# Reshaping a nanobody's interface with a Sel1 repeat protein

The starting design is a nanobody (VHH) that rests its CDR2 and CDR3 loops on a largely helical surface of a Sel1 repeat family protein from Litoribrevibacter. All structures here are predicted, and each effect comes from comparing computed interfaces rather than from measurement.

Target sequence: MRLFQFCADRGHVLASSVYGHILLFRGVSPWDKKQGVDYLSYAAEQGDAKAAYQMSELISEETFGLQGDEGRIFGYLLMAAKADHLLAQQKLLALVESGSVHRLADMNSTDKAFIKQLQSRHC

Starting nanobody: QVQLVESGGGLVQAGDSLRLSCAASGRTSSIKAVAWFRQAPGKEREFVAAITTIAGSTYYADSVRGRFTISKDNAKNTVNLRMNSLKSEDTAIYYCAALTGVGFYRIDRPEVYNYWGQGTQVTVSS

Structure prediction before any mutation:
């Protein structure tokens, strides 16, 4: 634990993901849970696929004080899917196929192309 | 290069409310958290509240929990501290601080904050 904490304080992406997870699931105080979310969200924004997927699940479940937000859920799933997270890719495709209001209206051309490529894998 | 400017301080009576604002400029995309600290005469600087920019987590010192609310306004690039039910012991200079590293574990420690405002005086008379 202390080594991951030291490395997370120094900005290492993997260490932030691991330490955030430890705080969320082995922490005992509400402050530990909040710090866990802060470390995981940092790691996700830096491209860690597991942290991005985990953030999408925490937001959709509204756990640890997170409020549900379809746009944030979609954004984190897209981040994880682009980093080859298989379950995130599956969930992202399910959201697109269901006609979710947030998925297409504000997507840039690169993200639309990625989703189109992902869809073609099933054809 | 982040600059922070506090505003909203003043003289109020016990029981009143006051709203402080911290305006950030410069490389604001590097900010991971904004906190308020306060320092009464003859005392060390003390943590009041913090908010993180990515997750929006809020943290409060026990002495202000339930009375103070920290929030962010992304349109104005400001962080606000709403102070209700003010007491004479809340009298202090209030400082805004910005965290640009990942010291979330020590979010209540002044030494992890990289940038500081010059402070705004809050005085609560009985």
């Amino acid at each position: 634990m202390r080594l991951f904490q030291f490395c997370a304080d120094r900005g290492h992406v993997l260490a932030s993901s691991v330490y955030g997870h430890i705080l969320l699931f082995r922490g005992v105080s509400p402050w530990d849970k909040k710090q866990g979310v802060d470390y995981l969200s940092y790691a996700a924004e830096q491209g860690d696929a597991k942290a991005a997927y985990q953030m999408s699940e925490l937001i959709s479940e509204e756990t640890f004080g997170l409020q549900g937000d379809e746009g944030r859920i979609f954004g984190y799933l897209l981040m994880a899917a682009k980093a080859d997270h298989l379950l995130a890719q599956q969930k992202l495709l399910a959201l697109v196929e269901s006609g979710s209001v947030h998925r297409l209206a504000d997507m840039n051309s690169t993200d639309k192309a990625f989703i189109k490529q992902l869809q073609s894998r099933h054809c | 290069q982040v600059q922070l400017v506090e505003s909203g301080g003043g003289l109020v009576q016990a029981g009143d409310s006051l709203r402080l604002s911290c305006a950030a400029s410069g490389r604001t995309s590097s900010i991971k958290a904004v906190a308020w600290f306060r320092q009464a005469p003859g005392k060390e600087r003390e943590f009041v509240a913090a908010i993180t920019t990515i997750a929006g987590s809020t943290y409060y010192a026990d002495s202000v929990r339930g009375r103070f609310t920290i929030s962010k306004d992304n349109a104005k690039n400001t962080v606000n501290l709403r102070m209700n039910s003010l007491k004479s012991e809340d009298t202090a200079i209030y400082y805004c601080a910005a965290l640009t590293g990942v010291g979330f574990y020590r979010i209540d420690r002044p030494e992890v904050y990289n940038y500081w405002g010059q402070g705004t005086q809050v005085t609560v008379s009985s």

Numbering runs sequentially along each chain, without an antibody scheme.

In CDR2, the nanobody's T52, S57 and Y59 hydrogen-bond to target D38, while its I54 lies against target S41, Y42 and E45. In CDR3, the backbones of F104 and Y105 hydrogen-bond to target Q35 and Y39, and R106 forms a salt bridge with target D9. The target's W31 nestles against nanobody F47, Y59, I107 and D108.

Each candidate mutates the best nanobody so far, called the template, and is compared with it.

## CDR3 against the target's Y39

The first candidate combines G103→N and F104→L, and it is a much poorer predicted binder. In the template, G103 only grazes target D9 and Y39, whereas F104 presses against target D38 and Y39. The candidate cannot be placed reliably on the target, so its contacts are unknown, and this pair alone cannot tell us which mutation is responsible.

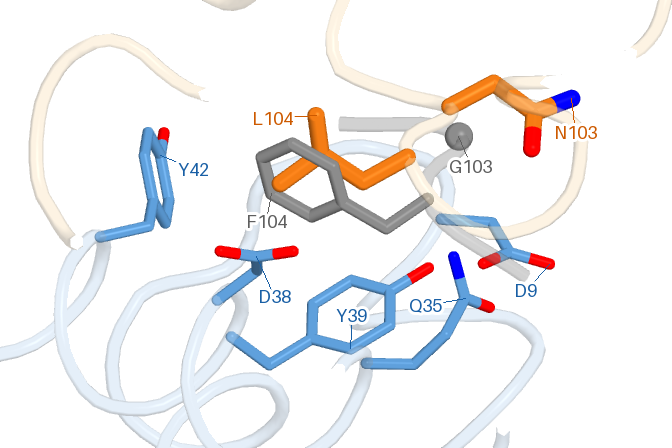
G103→N and F104→L near target D9, Q35, D38, Y39 and Y42, with old side chains gray, new ones orange and target residues blue. These views use one predicted model apiece and draw its polar contacts as dashes; the text counts only contacts that most of the models share.

F104→L by itself also gives a much poorer predicted binder. Again no dependable pose emerges. Leucine is hydrophobic like phenylalanine, but smaller and branched, so a reasonable inference is that the flat ring fits target D38 and Y39 better and helps position the loop's backbone for hydrogen bonding. The template keeps F104.

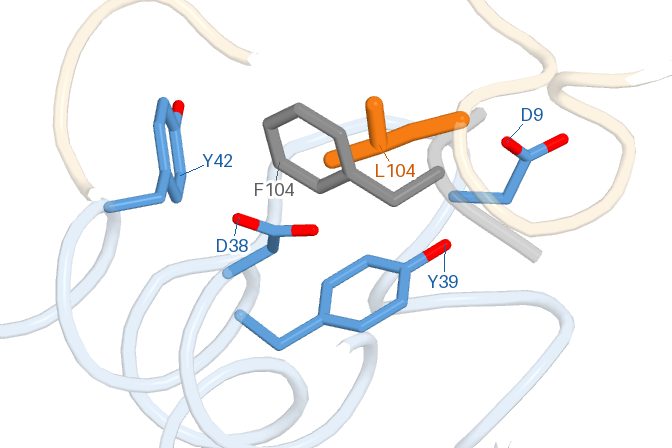
F104→L beside target D9, D38, Y39 and Y42.

## CDR2 beside the target's D38

With A55→S in CDR2, the nanobody is a poorer predicted binder. Alanine's methyl group rests on target D38; serine hydrogen-bonds to it instead, and nanobody Y105 gains packing against target Y39. These contacts do not explain the decline, although a new hydrogen bond may fail to repay the cost of taking polar groups out of water. Alanine stays.

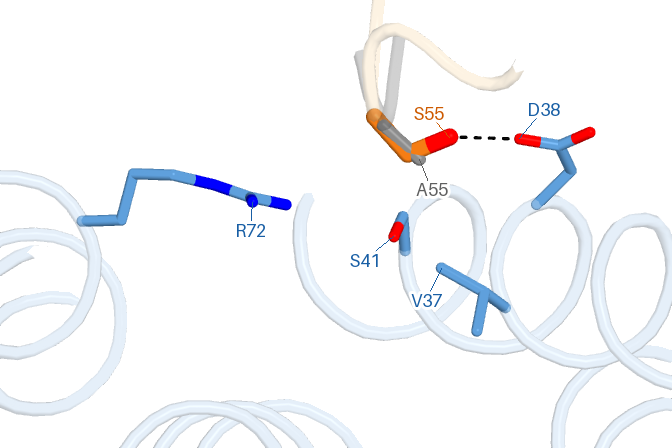
A55→S among target V37, D38, S41 and R72.

The next candidate, S57→G, is a far poorer predicted binder. Serine's hydroxyl bonds to target D38 in the template, while the glycine version has no trustworthy placement. Removing the side chain altogether sacrifices contact and frees the backbone, either of which could unsettle CDR2.

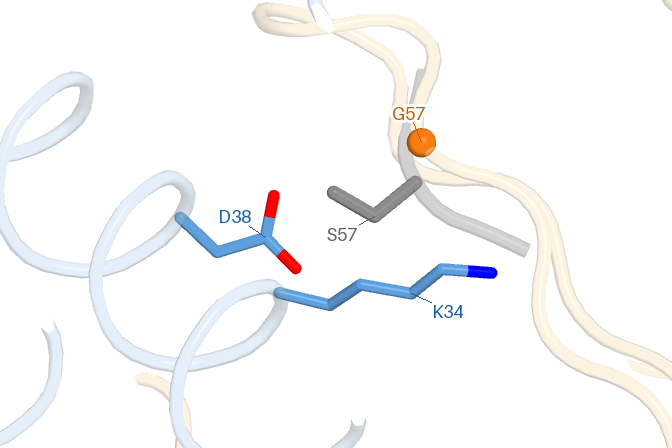
S57→G next to target K34 and D38.

Pairing S57→Q with the CDR3 mutation F104→L yields a much poorer predicted binder. Both original residues contact target D38, but the new pose is too uncertain to interpret. Since F104→L causes a large drop alone, the result says little about glutamine. The starting design remains the template.

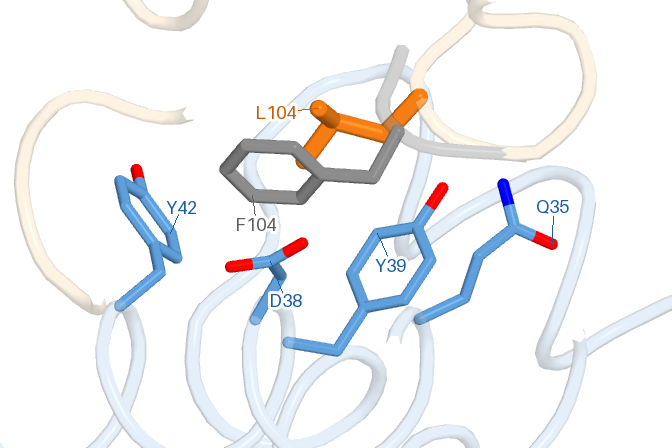
The F104→L mutation of this pair, with target Q35, D38, Y39 and Y42.

## CDR3 near the target's Q5 and D9

A candidate carrying F104→L and Y105→F is a far poorer predicted binder. The template's Y105 leans on target Q5 and uses its backbone to bond with target Q35 and Y39. Phenylalanine keeps the ring and drops the hydroxyl, but without a reliable pose, all we learn is that it does not rescue F104→L.

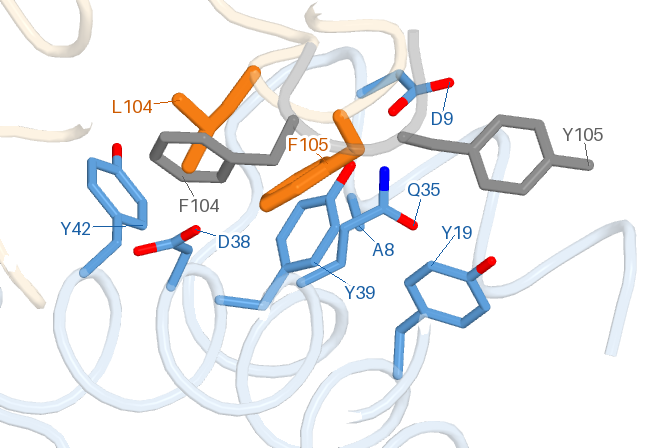
F104→L and Y105→F laid onto the template's pose, near target A8, D9, Y19, Q35, D38, Y39 and Y42.

Together, G103→N and Y105→S make a better predicted binder. N103 only brushes target D9 and Y39, as glycine did. S105 hydrogen-bonds to target Q5, D9 and Y39 and packs against that tyrosine, keeping the backbone bond to it while losing the one to target Q35.

A small hydroxyl side chain plausibly suits this polar patch better than a bulky ring. The contacts change most at position 105, but neither mutation is tested alone, so the credit belongs to the pair. Both enter the template.

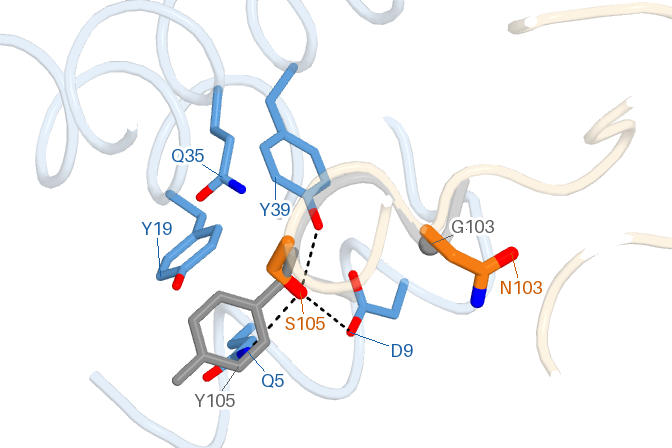
G103→N and Y105→S with target Q5, D9, Y19, Q35 and Y39.

## CDR2 along the target helix from K34 to E45

Introducing A55→D and S57→K produces a much poorer predicted binder. In the current template, A55 skims target V37, D38, S41 and R72, and S57 still bonds to target D38. The candidate finds no convincing position. Aspartate might be repelled by target D38, or lysine might be hard to accommodate, but these possibilities cannot be separated. Neither mutation is kept.

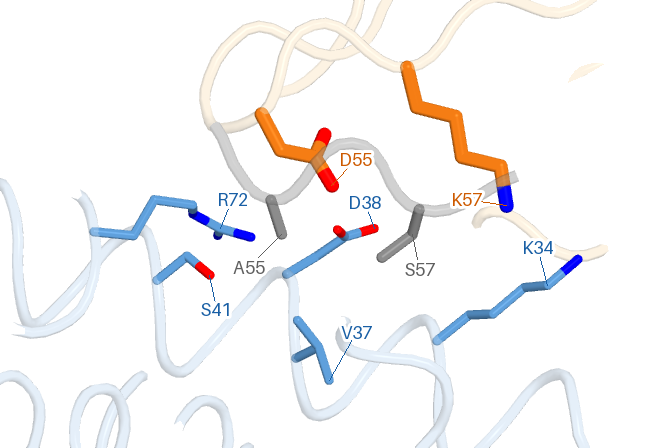
A55→D and S57→K near target K34, V37, D38, S41 and R72.

The combination of I54→L and S57→D is a poorer predicted binder. Leucine covers target S41, Y42 and E45 just as isoleucine does. D57 lies against target K34 and D38, but gives up serine's hydrogen bond and brings its negative charge close to that of D38. Repulsion is a likely contributor, and the template is unchanged.

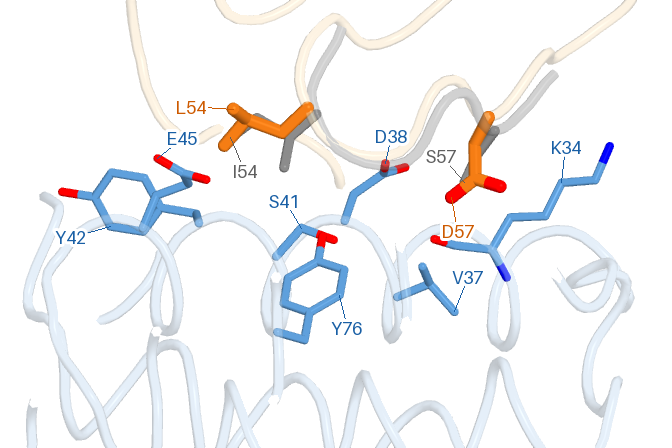
I54→L and S57→D with target K34, V37, D38, S41, Y42, E45 and Y76.

On its own, S57→Q makes the nanobody a better predicted binder. Serine's hydrogen bond to target D38 disappears, but glutamine stretches across target K34, V37 and D38 and hydrogen-bonds to the backbone of target F64, in a loop. The original bond is therefore replaceable. This position seems to reward a neutral polar side chain with enough reach to make other contacts. Q57 joins N103 and S105 in the template.

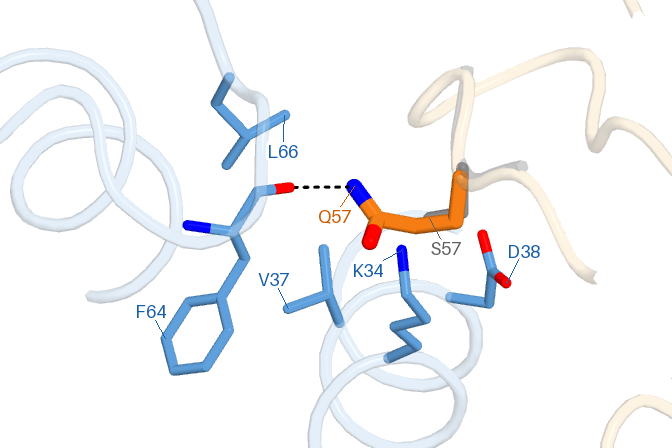
S57→Q among target K34, V37, D38, F64 and L66.

## Where both loops meet the target's Q35 and D38

Mutating T52→I in CDR2 and F104→Y in CDR3 gives a far poorer predicted binder. Isoleucine still touches target D38 but lacks the hydroxyl with which threonine bonds to it. Y104 retains phenylalanine's packing and backbone bonds. Elsewhere, nanobody R106 loses its salt bridge to target D9, while nanobody I107 regains a contact with target W31 that the template no longer makes.

Covering a carboxylate without bonding to it could be costly, though tyrosine's added hydroxyl may also be at fault. Both mutations are discarded.

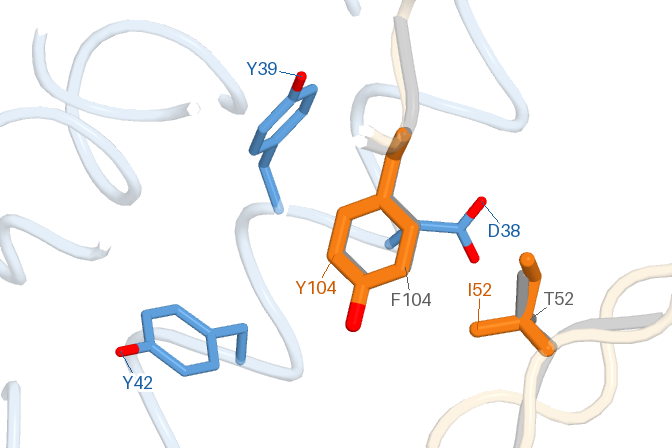
T52→I and F104→Y beside target D38, Y39 and Y42.

Applied to the current template, F104→L results in a much poorer predicted binder. This time the pose can be read. Leucine packs against target D38 and Y39 and keeps the backbone bond to target Q35, but the one to Y39 is gone. Neighboring S105 loses its side-chain bond and packing with target Y39, and nanobody K32 parts from target Y42.

Added contacts, from nanobody V102 to target R10 and nanobody I107 to target W31, do not compensate. The pattern suggests that F104, which stays, helps seat the surrounding loop.

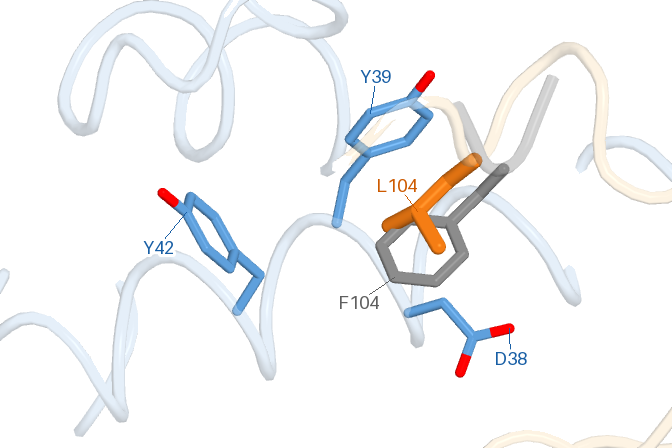
F104→L with target D38, Y39 and Y42.

The candidate with Y59→N in CDR2 is a poorer predicted binder. Tyrosine lies across target W31, K34 and Q35, hydrogen-bonding to the backbones of the latter two and to target D38. Asparagine keeps only the W31 contact, and nanobody I107 also settles against that tryptophan. The shorter side chain apparently cannot span this surface, so the template retains Y59.

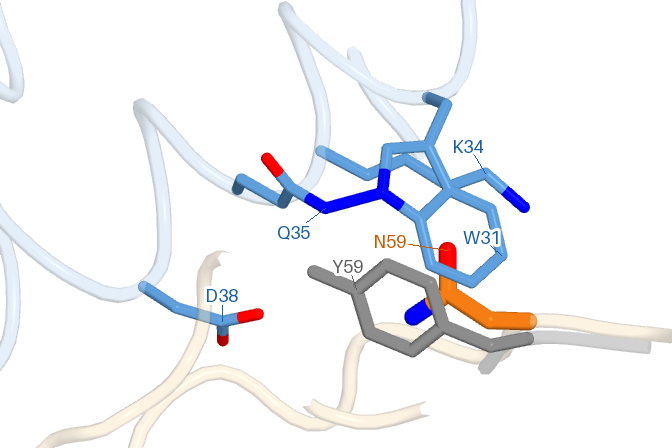
Y59→N near target W31, K34, Q35 and D38.

## The edges near the target's E45, W31 and D9

With I54→L in CDR2 and D108→T in CDR3, the candidate is a comparable predicted binder. L54 contacts target S41 and E45 but no longer Y42. T108 rests on target W31 as aspartate does, although nanobody F47 loses touch with that ring. The negative charge at position 108 seems dispensable, unless the two mutations offset each other. The template stays as it is.

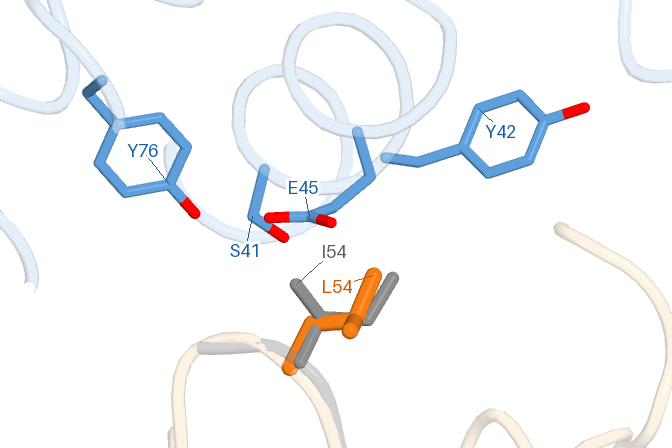
The I54→L mutation of this pair, beside target S41, Y42, E45 and Y76.

Combining I54→L with R106→G in CDR3 gives a better predicted binder. Leucine preserves the contacts with target S41, Y42 and E45. Glycine gives up arginine's salt bridge to target D9 and makes no lasting contact itself. Nanobody N103 now packs against target D9 and nanobody S105 against target Q5, although S105 loses its side-chain bond and packing with target Y39. Nanobody K32 also leaves target Y42.

Salt bridges exposed to water often contribute little, and glycine may let CDR3 settle differently. Still, the mixed contact changes do not clearly explain the gain, and neither mutation is isolated. Both are carried forward.

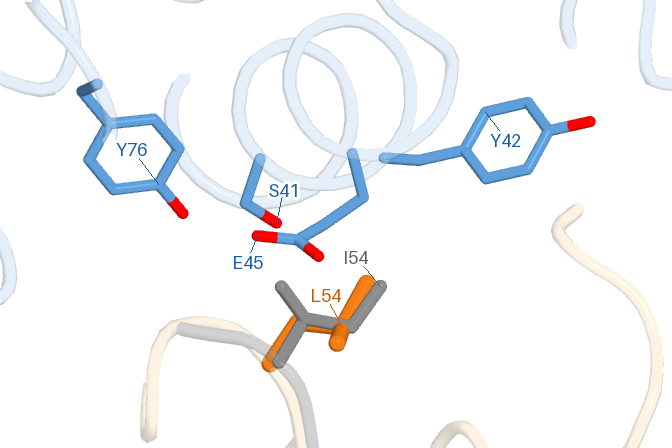
The I54→L mutation of this candidate, with target S41, Y42, E45 and Y76.

## The whole interface

The best design overall carries I54→L, S57→Q, G103→N, Y105→S and R106→G. It is a much better predicted binder than the starting nanobody, and its interface is modelled with confidence.

Final nanobody: QVQLVESGGGLVQAGDSLRLSCAASGRTSSIKAVAWFRQAPGKEREFVAAITTLAGQTYYADSVRGRFTISKDNAKNTVNLRMNSLKSEDTAIYYCAALTGVNFSGIDRPEVYNYWGQGTQVTVSS

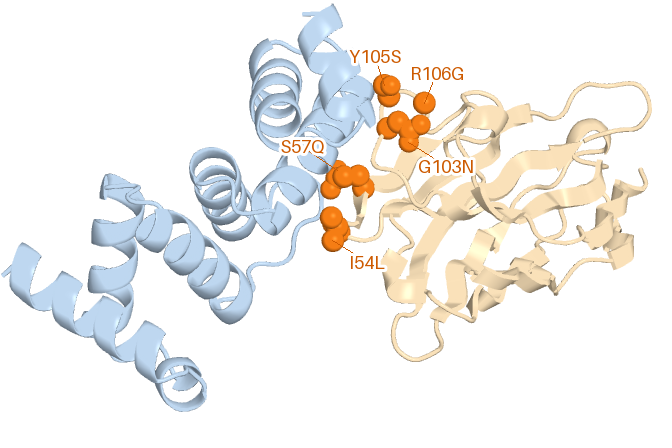
The final complex, with the target pale blue, the nanobody pale orange and side chains that differ from the start as orange spheres.

Against this target, the predictions favor aromatic anchors on the helix bearing K34, Q35, D38 and Y39: phenylalanine at nanobody position 104 and tyrosine at 59. Around them, they favor neutral polar side chains, with T52 bonding to target D38 and Q57 reaching the backbone of target F64. Near target Q5 and D9, the preferred CDR3 combines N103, S105 and G106, though their separate contributions are unknown. At the edges, leucine or isoleucine at nanobody position 54 covers target S41, Y42 and E45, while nanobody F47, Y59 and D108 surround target W31.

The predictions disfavor leucine at nanobody position 104, asparagine at 59, glycine at 57 and serine at 55. Paired mutations also argue, less directly, against charged residues at 55 and 57 and against combining I52 with Y104. Overall, they favor a close, uncharged fit around target D38, and an added hydrogen bond or a retained salt bridge does not by itself mean stronger predicted binding.